Side-chain swaps in an antibody against a TIGR02647 family protein

An aspartate sat at the heart of the site studied here, hydrogen-bonded by side chains from every CDR loop of an antibody heavy chain, with glutamates following it along a helix. It belonged to the target, a TIGR02647 family protein from Gammaproteobacteria. All structures and binding outcomes below were predicted by computer, not measured.

Target sequence: MPYHDNVVDELNLLVKFNLRSMQEGIKVHHDAEISLVEAAERLHSKGMITQIDGGYLTDRGVETAEKAHALVAALEVKMY

Starting antibody Fv: VH: QITLKESGPTLVKPTQTLTLTCTVSGFSLTDYGVHWIRQPPGKALEWLGVIYPLGRKFYNAAFMSRLTITKDNSKNQVVLTMNNMDPVDTATYYCARTGSLINAFAYWGQGTLVTVSS VL: DIQMTQSPSSLSASVGDRVTITCKASQDIEKWLAWYQQKPGKAPKLLIYDATKLHTGVPDRFSGSGYGTDFTFTISSLQPEDIATYFCQQSADRPYTFGQGTKLEIK

This is the structural model for those sequences.
Amino acid sequence: MPYHDNVVDELNLLVKFNLRSMQEGIKVHHDAEISLVEAAERLHSKGMITQIDGGYLTDRGVETAEKAHALVAALEVKMY
Amino acid sequence: QITLKESGPTLVKPTQTLTLTCTVSGFSLTDYGVHWIRQPPGKALEWLGVIYPLGRKFYNAAFMSRLTITKDNSKNQVVLTMNNMDPVDTATYYCARTGSLINAFAYWGQGTLVTVSS
Amino acid sequence: DIQMTQSPSSLSASVGDRVTITCKASQDIEKWLAWYQQKPGKAPKLLIYDATKLHTGVPDRFSGSGYGTDFTFTISSLQPEDIATYFCQQSADRPYTFGQGTKLEIK
């Protein structure tokens, strides 16, 4: 199943969260690009982030973001 | 059927290291995090920490200096290690998992009482 | 850490009574609150998640309300099997924290 634009935008937002410290949250300001604002709203409605405009990752959010980071890392491996 | 079960010693002397094992069934440790939560007799539950599917860990700062959580995905086991036990650490220790689309602990082990005394 | 304060600490009521328990968070946790039932010697049982949503298999006499910092748990008509300790838990920020509990007894 191909990744459509909404899923890509949600994945891009999820990987912005810092999984190393868990002390940093994210704020998506109301005047940010509309696709990012709407991605935050969808992640919140899916129970992945604690606030409609960001906040912190929920338990389910960390499980999902961990996998998103791993996928990006695997695909960005430099080929020699 | 999703189950979690804690096992390990029930009596530990002060200063010793506690090691508890949570054995899980009905789900994969590569799909869900497992949390450790304890309850001192007659007191509120205390969240200790979590290990996530790909190994990310988060510990409660109050216990971080003496707490380690590890796992073995192939054995369906999550291990809690807590150093330098003290009588105040006497509690029932639980392992728990959140629900599939639920950010709350839908699945709990039966718990194991650990007594720390001379 | 987010502090969860429950009220009352204990409560006696008769079968058929409406029972209300409150939980206050020290900061805004939006909807990320759960309610649990715990009977002596047993693990907690999830009743309510996301402040208002009934967990599968939980009788509809149990309900939750609230958003932000002030939350309410209600048993609409108390049954004999509802004798237990009830407590809230926030999942908005780590460490996750629990209320101190409300011991419910039947008079």
């Amino acid at each position: 199943m191909p990744y459509h634009d909404n899923v890509v935008d949600e994945l891009n937002l999820l990987v912005k969260f810092n999984l190393r410290s868990m002390q940093e949250g994210i704020k998506v300001h109301h005047d940010a690009e509309i696709s990012l604002v709407e991605a935050a709203e969808r992640l919140h409605s899916k129970g992945m982030i604690t606030q409609i405009d960001g906040g912190y990752l929920t338990d389910r959010g960390v499980e999902t973001a961990e996998k998103a980071h791993a996928l990006v890392a695997a695909l960005e491996v430099k080929m020699y | 059927q999703i189950t979690l079960k804690e096992s390990g010693p029930t009596l530990v002397k002060p200063t010793q290291t506690l090691t508890l094992t949570c054995t899980v069934s009905g789900f994969s440790l590569t799909d869900y995090g497992v949390h450790w939560i304890r309850q001192p007799p007659g007191k509120a539950l205390e969240w200790l920490g979590v290990i996530y599917p790909l190994g990310r860990k988060f510990y409660n700062a109050a216990f971080m200096s003496r707490l380690t959580i590890t796992k073995d995905n192939s054995k369906n086991q999550v291990v809690l290690t807590m150093n330098n036990m003290d009588p105040v650490d006497t509690a029932t220790y639980y392992c728990a998992r959140t629900g599939s689309l639920i950010n709350a602990f839908a699945y709990w082990g039966q718990g194991t009482l650990v007594t720390v005394s001379s | 850490d987010i502090q969860m304060t429950q009220s009352p600490s204990s409560l006696s009521a008769s079968v058929g009574d409406r029972v209300t328990i409150t939980c206050k968070a020290s900061q805004d946790i939006e909807k990320w609150l759960a309610w649990y039932q715990q009977k002596p010697g047993k693990a907690p049982k999830l009743l309510i998640y996301d402040a208002t949503k009934l967990h599968t298999g939980v009788p509809d006499r149990f309900s939750g309300s609230g958003y932000g910092t002030d939350f309410t748990f209600t048993i609409s008509s108390l049954q004999p099997e509802d004798i237990a300790t009830y407590f809230c838990q926030q999942s908005a920020d780590r460490p996750y924290t629990f209320g101190q509990g409300t011991k419910l007894e039947i008079k």

Antibody residues carry H: for the heavy chain or L: for the light chain and are numbered sequentially, not by an antibody scheme. Target residues, such as that aspartate, Asp59, have no prefix. Each variant was made from, and compared with, the best design so far, called the template.

The first swap was H:Y32K in CDR-H1, where the tyrosine only grazed Arg60 and Glu63. It was predicted to strengthen binding greatly, and the variant became the template. The lysine lay against Glu63 and formed a salt bridge with it, so pairing opposite charges probably drove the gain. Other contacts shifted too: H:Trp47 reached Met22, H:Leu101 reached Arg60 and L:Asp93 reached Tyr56, while H:Asn103 lost its hydrogen bonds to the target backbone.

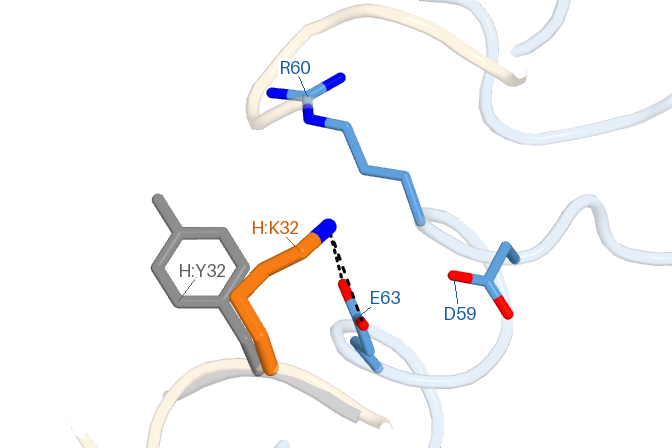
H:Y32K, with the old side chain in gray, the new one in orange, and target residues Asp59, Arg60 and Glu63 in blue. Only one of the repeated predictions is pictured each time, with dashes for its possible hydrogen bonds; some don't hold up in repeat predictions, and the text doesn't count them.

In CDR-H2, H:Y52V replaced a tyrosine that hydrogen-bonded to Asp59 and rested against Asp59, Val62 and Glu63. The variant came out far behind in the prediction and was dropped. It could not be placed reliably on the target, so its contacts were unknown. Valine is short and has no hydroxyl, and presumably could neither cover the helix nor bond to the aspartate.

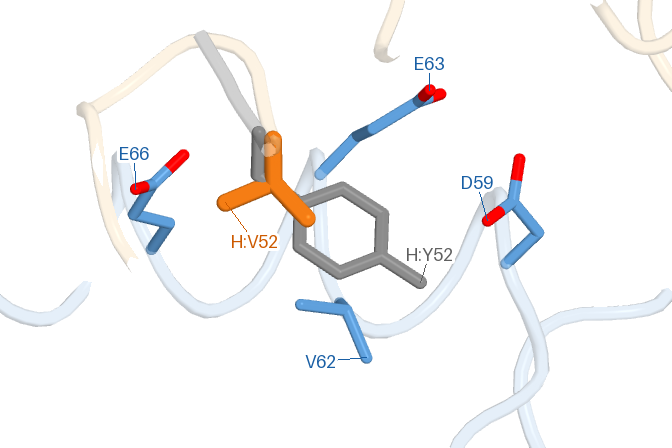
H:Y52V laid onto the earlier design's pose, beside Asp59, Val62, Glu63 and Glu66.

L:D93R reversed the charge of a CDR-L3 residue that leaned on Tyr56. The modelled interaction got stronger, and the swap joined the template. Arginine kept that contact and added hydrogen bonds to Gln23 and Tyr56, while neighboring L:Arg94 gained one to the Thr58 backbone. Its reach and hydrogen-bond donors likely suited these loop residues better than a short acid did.

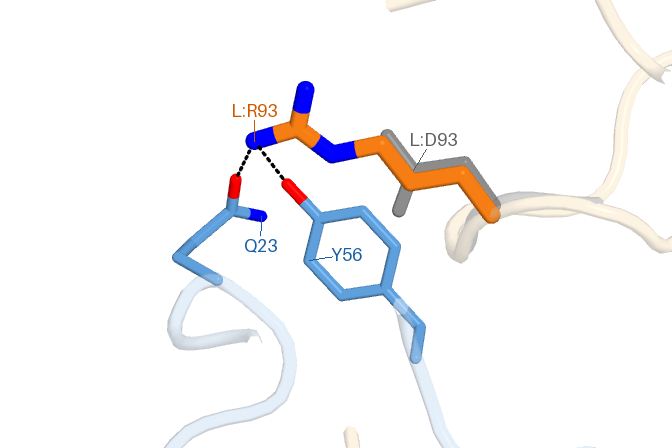
L:D93R with target residues Gln23 and Tyr56.

H:N103P put proline into CDR-H3, in place of an asparagine that sat against Thr58. Predicted binding was essentially unchanged, and the template stayed. The proline made no lasting contact with the target, which suggested that the asparagine's contact had been worth little.

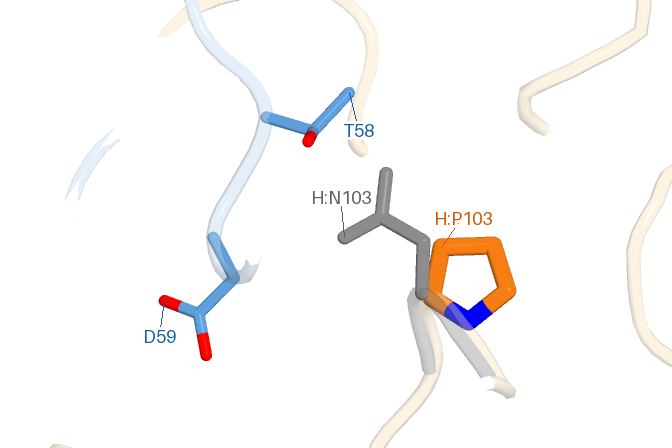
H:N103P near Thr58 and Asp59.

H:Y52K offered a positive charge in place of the ring that bonded to Asp59 and covered Val62 and Glu63. This was predicted to weaken binding greatly, so the tyrosine remained. The loss came even though lysine formed salt bridges with Asp59 and Glu63 and still touched Val62. Elsewhere, H:Arg56 lost its bond to the Leu19 backbone and H:Leu101 left Arg60. Together with the valine result, this suggested that the position needed tyrosine's broad, rigid ring and hydroxyl, for which a complementary charge was no substitute.

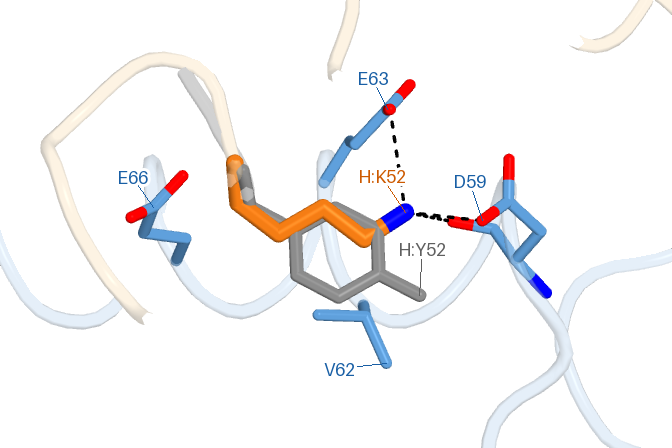
H:Y52K among Asp59, Val62, Glu63 and Glu66.

L:A92Y enlarged a CDR-L3 alanine that only brushed Thr50 and Tyr56. The variant came out level in the prediction and was not kept. Tyrosine settled against Thr50, Gln51 and Tyr56 and hydrogen-bonded to Gln51, while H:Trp47 lost touch with Met22. Gains and losses may have cancelled, but the contacts did not clearly explain the tie.

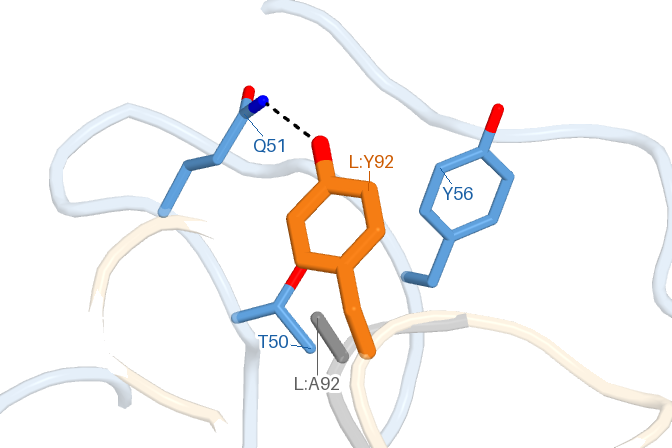
L:A92Y beside Thr50, Gln51 and Tyr56.

H:N103H exchanged the CDR-H3 asparagine lying on Thr58 for histidine. The modelled interaction stayed about as strong, leaving the template as it was. Histidine touched Thr58 and Asp59 and bonded to the Asp59 backbone, while L:Arg94 lost its bond to Thr58 and H:Phe58 left Val62. With both proline and histidine tolerated, this position seemed to ask little of its side chain.

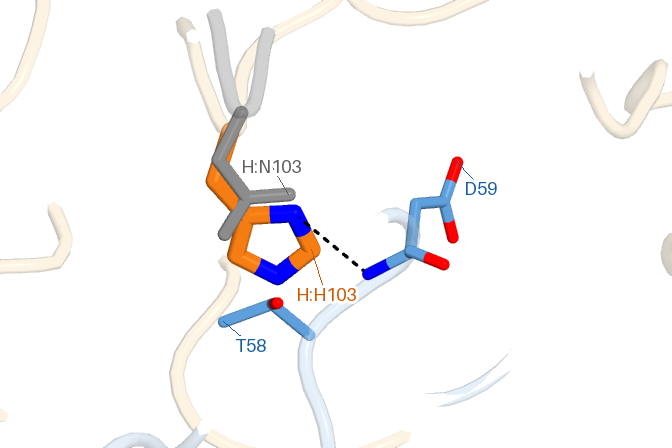
H:N103H with Thr58 and Asp59.

Also in CDR-H3, H:T98H replaced a threonine that touched Asp59 and hydrogen-bonded to it. The prediction showed no real difference, and threonine was retained. Histidine stayed against Asp59 without the hydrogen bond, but L:Tyr96 now supplied one, which may have compensated.

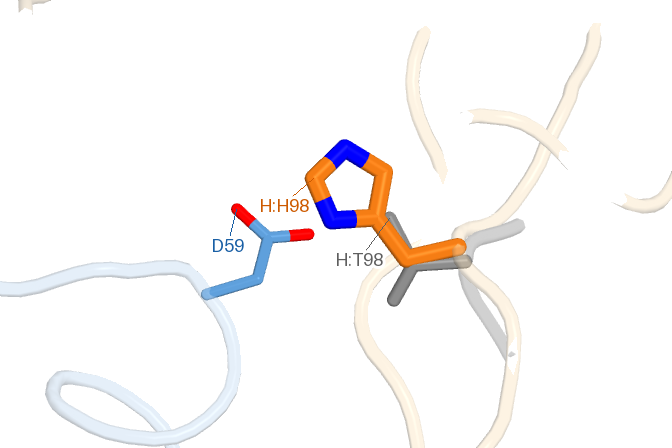
H:T98H next to Asp59.

L:E30D shortened a CDR-L1 glutamate that bonded to His44 and rested on Gln51. The variant ran even with the template in the prediction and was set aside. Aspartate kept the His44 bond but gave up Gln51, and H:Asn103 regained its bonds to the Gly47 and Arg60 backbone. An acid of either length appeared able to serve the histidine.

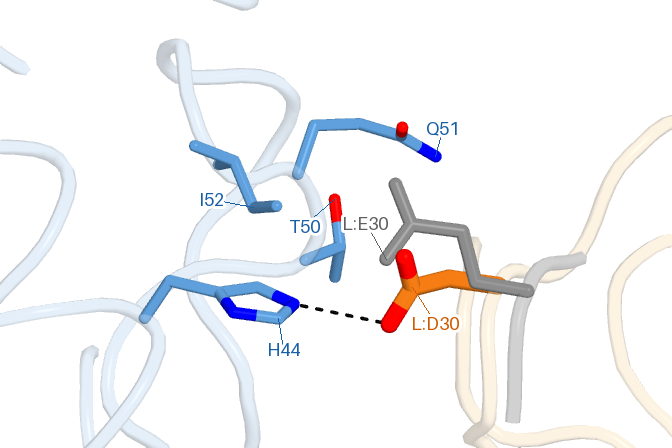
L:E30D with His44, Thr50, Gln51 and Ile52.

H:P53E placed an acid in CDR-H2 where proline had rested on Glu63. The modelled interaction got weaker, and the swap was discarded. Glutamate formed a salt bridge with Lys67, but it also sat close to the negative charges of Glu63 and Glu66. That repulsion, along with the loss of proline's restraint on the loop, plausibly outweighed the new pairing.

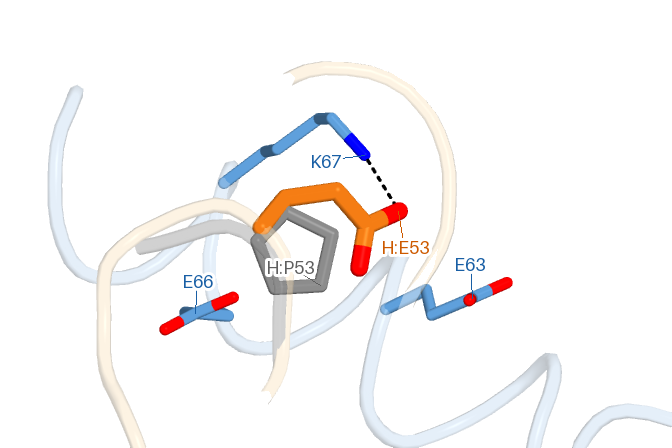
H:P53E among Glu63, Glu66 and Lys67.

Next door, H:L54N changed a leucine that lay along Glu66 and Lys67 and bonded to Glu66 through its own backbone. The variant came out behind in the prediction, so leucine stayed. Asparagine added a bond to the Glu66 backbone but no longer touched Lys67. The bonds from H:Gly55 to Glu66 and from H:Arg56 to Leu19 also disappeared. A larger nonpolar side chain probably seated the loop better, since even charged residues such as lysine offer a hydrocarbon stem to lie against.

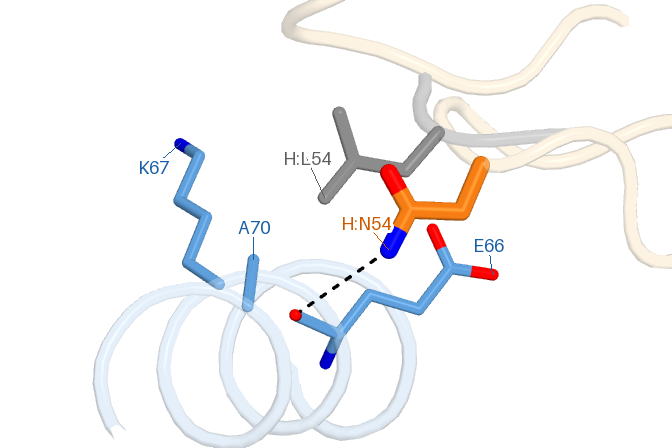
H:L54N beside Glu66, Lys67 and Ala70.

H:P53Y traded the proline on Glu63 for an aromatic ring. It was predicted to weaken binding sharply and was not carried forward. Tyrosine bonded to Glu66 through its backbone but lost the Glu63 contact. The backbones of H:Gly55 and H:Arg56 let go of Glu66, and H:Leu54 left Lys67. The bulky residue seemed to disturb the turn that held the loop around Glu66.

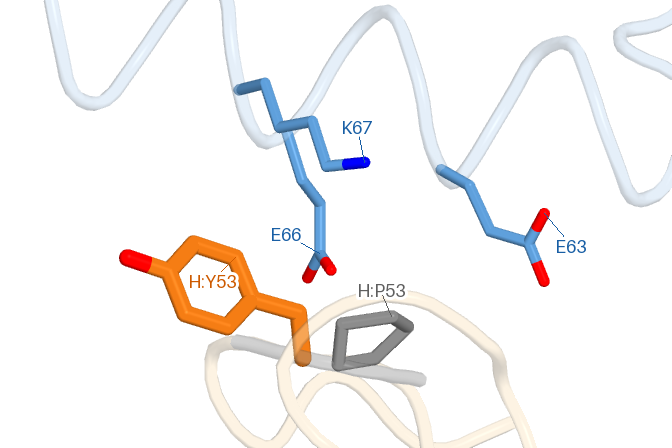
H:P53Y with Glu63, Glu66 and Lys67.

In CDR-H1, H:T30Q lengthened a threonine that scarcely reached Lys67. Predicted binding held steady, and the template was unchanged. Glutamine made the same glancing contact, so the position was probably too peripheral for the swap to matter.

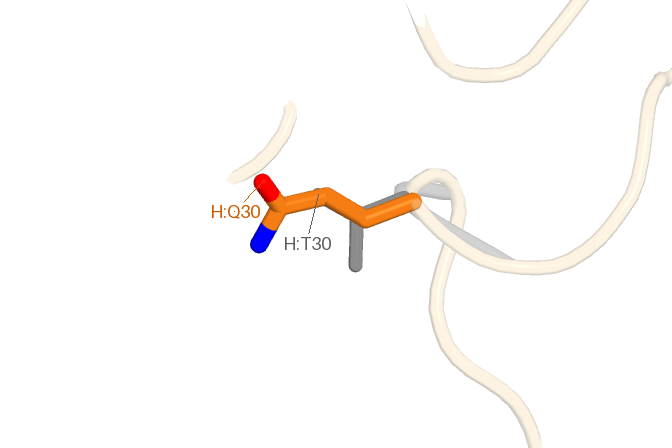
H:T30Q, with no target residue close enough to be drawn.

H:R56T replaced a CDR-H2 arginine that touched Leu19 and Glu66, bonded to the Leu19 backbone, and held Glu66 through its own backbone. The variant came out ahead in the prediction and became the template. Threonine gave up the bond to Leu19 but kept the other contacts, added a side-chain hydrogen bond to Glu66, and nestled against Val62, which H:Phe58 no longer touched. Its hydroxyl and methyl groups likely fitted this partly polar, partly greasy spot better than a long, flexible cation, despite the nearby acid.

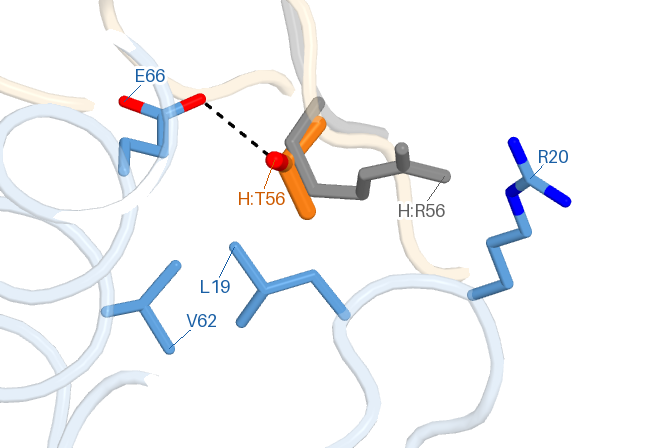
H:R56T among Leu19, Arg20, Val62 and Glu66.

H:T98D put an acid in place of the threonine bonded to Asp59. The modelled interaction was about the same, and the swap was left out. Aspartate sat near the like charges of Asp59 and Glu63, which would normally be costly. As with histidine here, L:Tyr96 picked up a bond to Asp59 and may have compensated, though the contacts did not fully explain the tolerance.

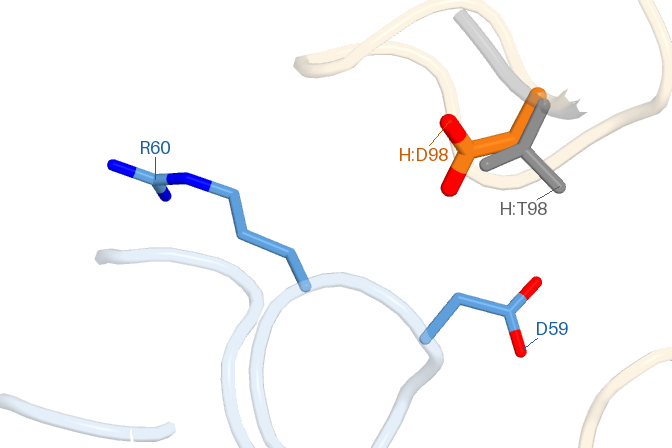
H:T98D near Asp59 and Arg60.

H:L54F substituted an aromatic ring for the leucine lying along Glu66 and Lys67. The variant tied with the template in the prediction and was not adopted. Phenylalanine preserved those contacts and extended to Ala70. Set beside the asparagine result, this suggested that nonpolar contact mattered here and that leucine already supplied enough.

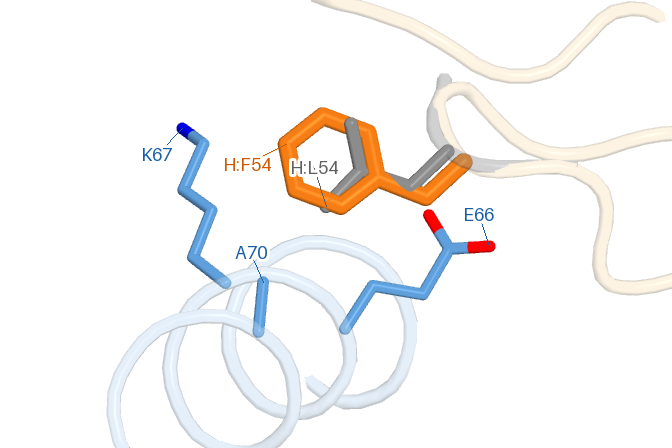
H:L54F with Glu66, Lys67 and Ala70.

H:P53K brought a positive charge to the place where proline met Glu63. This was predicted to weaken binding, and proline was kept. Lysine touched Glu63 without forming a salt bridge and lay against the like-charged Lys67, while L:Arg94 lost its links to Gln23 and Asp59. Since an acid, a base and an aromatic ring all fell behind, proline's compact shape and hold on the loop were probably what counted.

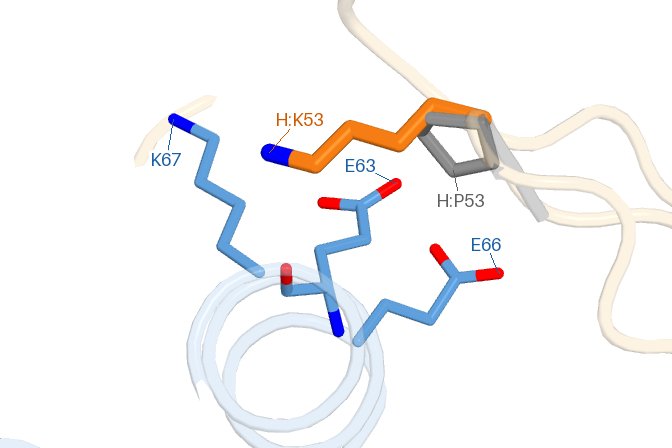
H:P53K beside Glu63, Glu66 and Lys67.

The best design overall carried H:Y32K, L:D93R and H:R56T. It came out far ahead of the start in the prediction, and its interface was modelled with confidence.

Final antibody Fv: VH: QITLKESGPTLVKPTQTLTLTCTVSGFSLTDKGVHWIRQPPGKALEWLGVIYPLGTKFYNAAFMSRLTITKDNSKNQVVLTMNNMDPVDTATYYCARTGSLINAFAYWGQGTLVTVSS VL: DIQMTQSPSSLSASVGDRVTITCKASQDIEKWLAWYQQKPGKAPKLLIYDATKLHTGVPDRFSGSGYGTDFTFTISSLQPEDIATYFCQQSARRPYTFGQGTKLEIK

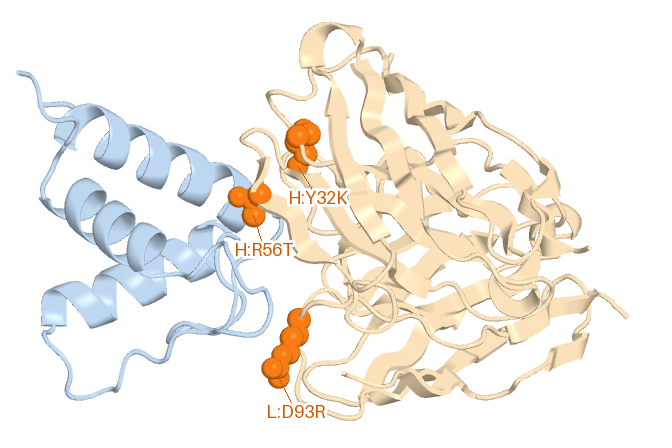
The whole final complex, with the target in pale blue, the antibody in pale orange, and the side chains that differ from the start as orange spheres.

The predictions favored a binder whose heavy chain gripped the acidic helix bearing Asp59, Glu63 and Glu66. That meant a positive charge at H:32 to pair with Glu63, and tyrosine at H:52 to cover the helix and join H:His35 in bonding to Asp59. Around Glu66, they favored proline at H:53, a sizeable nonpolar residue at H:54 and a compact, hydroxyl-bearing threonine at H:56. On the light chain, they favored arginine at L:93, long enough to bond to Gln23 and Tyr56. L:Trp32 and L:Arg94 also contacted the target's loops, but were never varied.

The swaps tried at H:30, H:98, H:103, L:30 and L:92 made little predicted difference, even when they added contacts. The changes to avoid were replacing H:Tyr52 or H:Pro53, even for a new salt bridge, and putting a small polar residue at H:54. Acidic as the helix was, the predictions favored added positive charge only where it did not displace a side chain whose shape already fitted.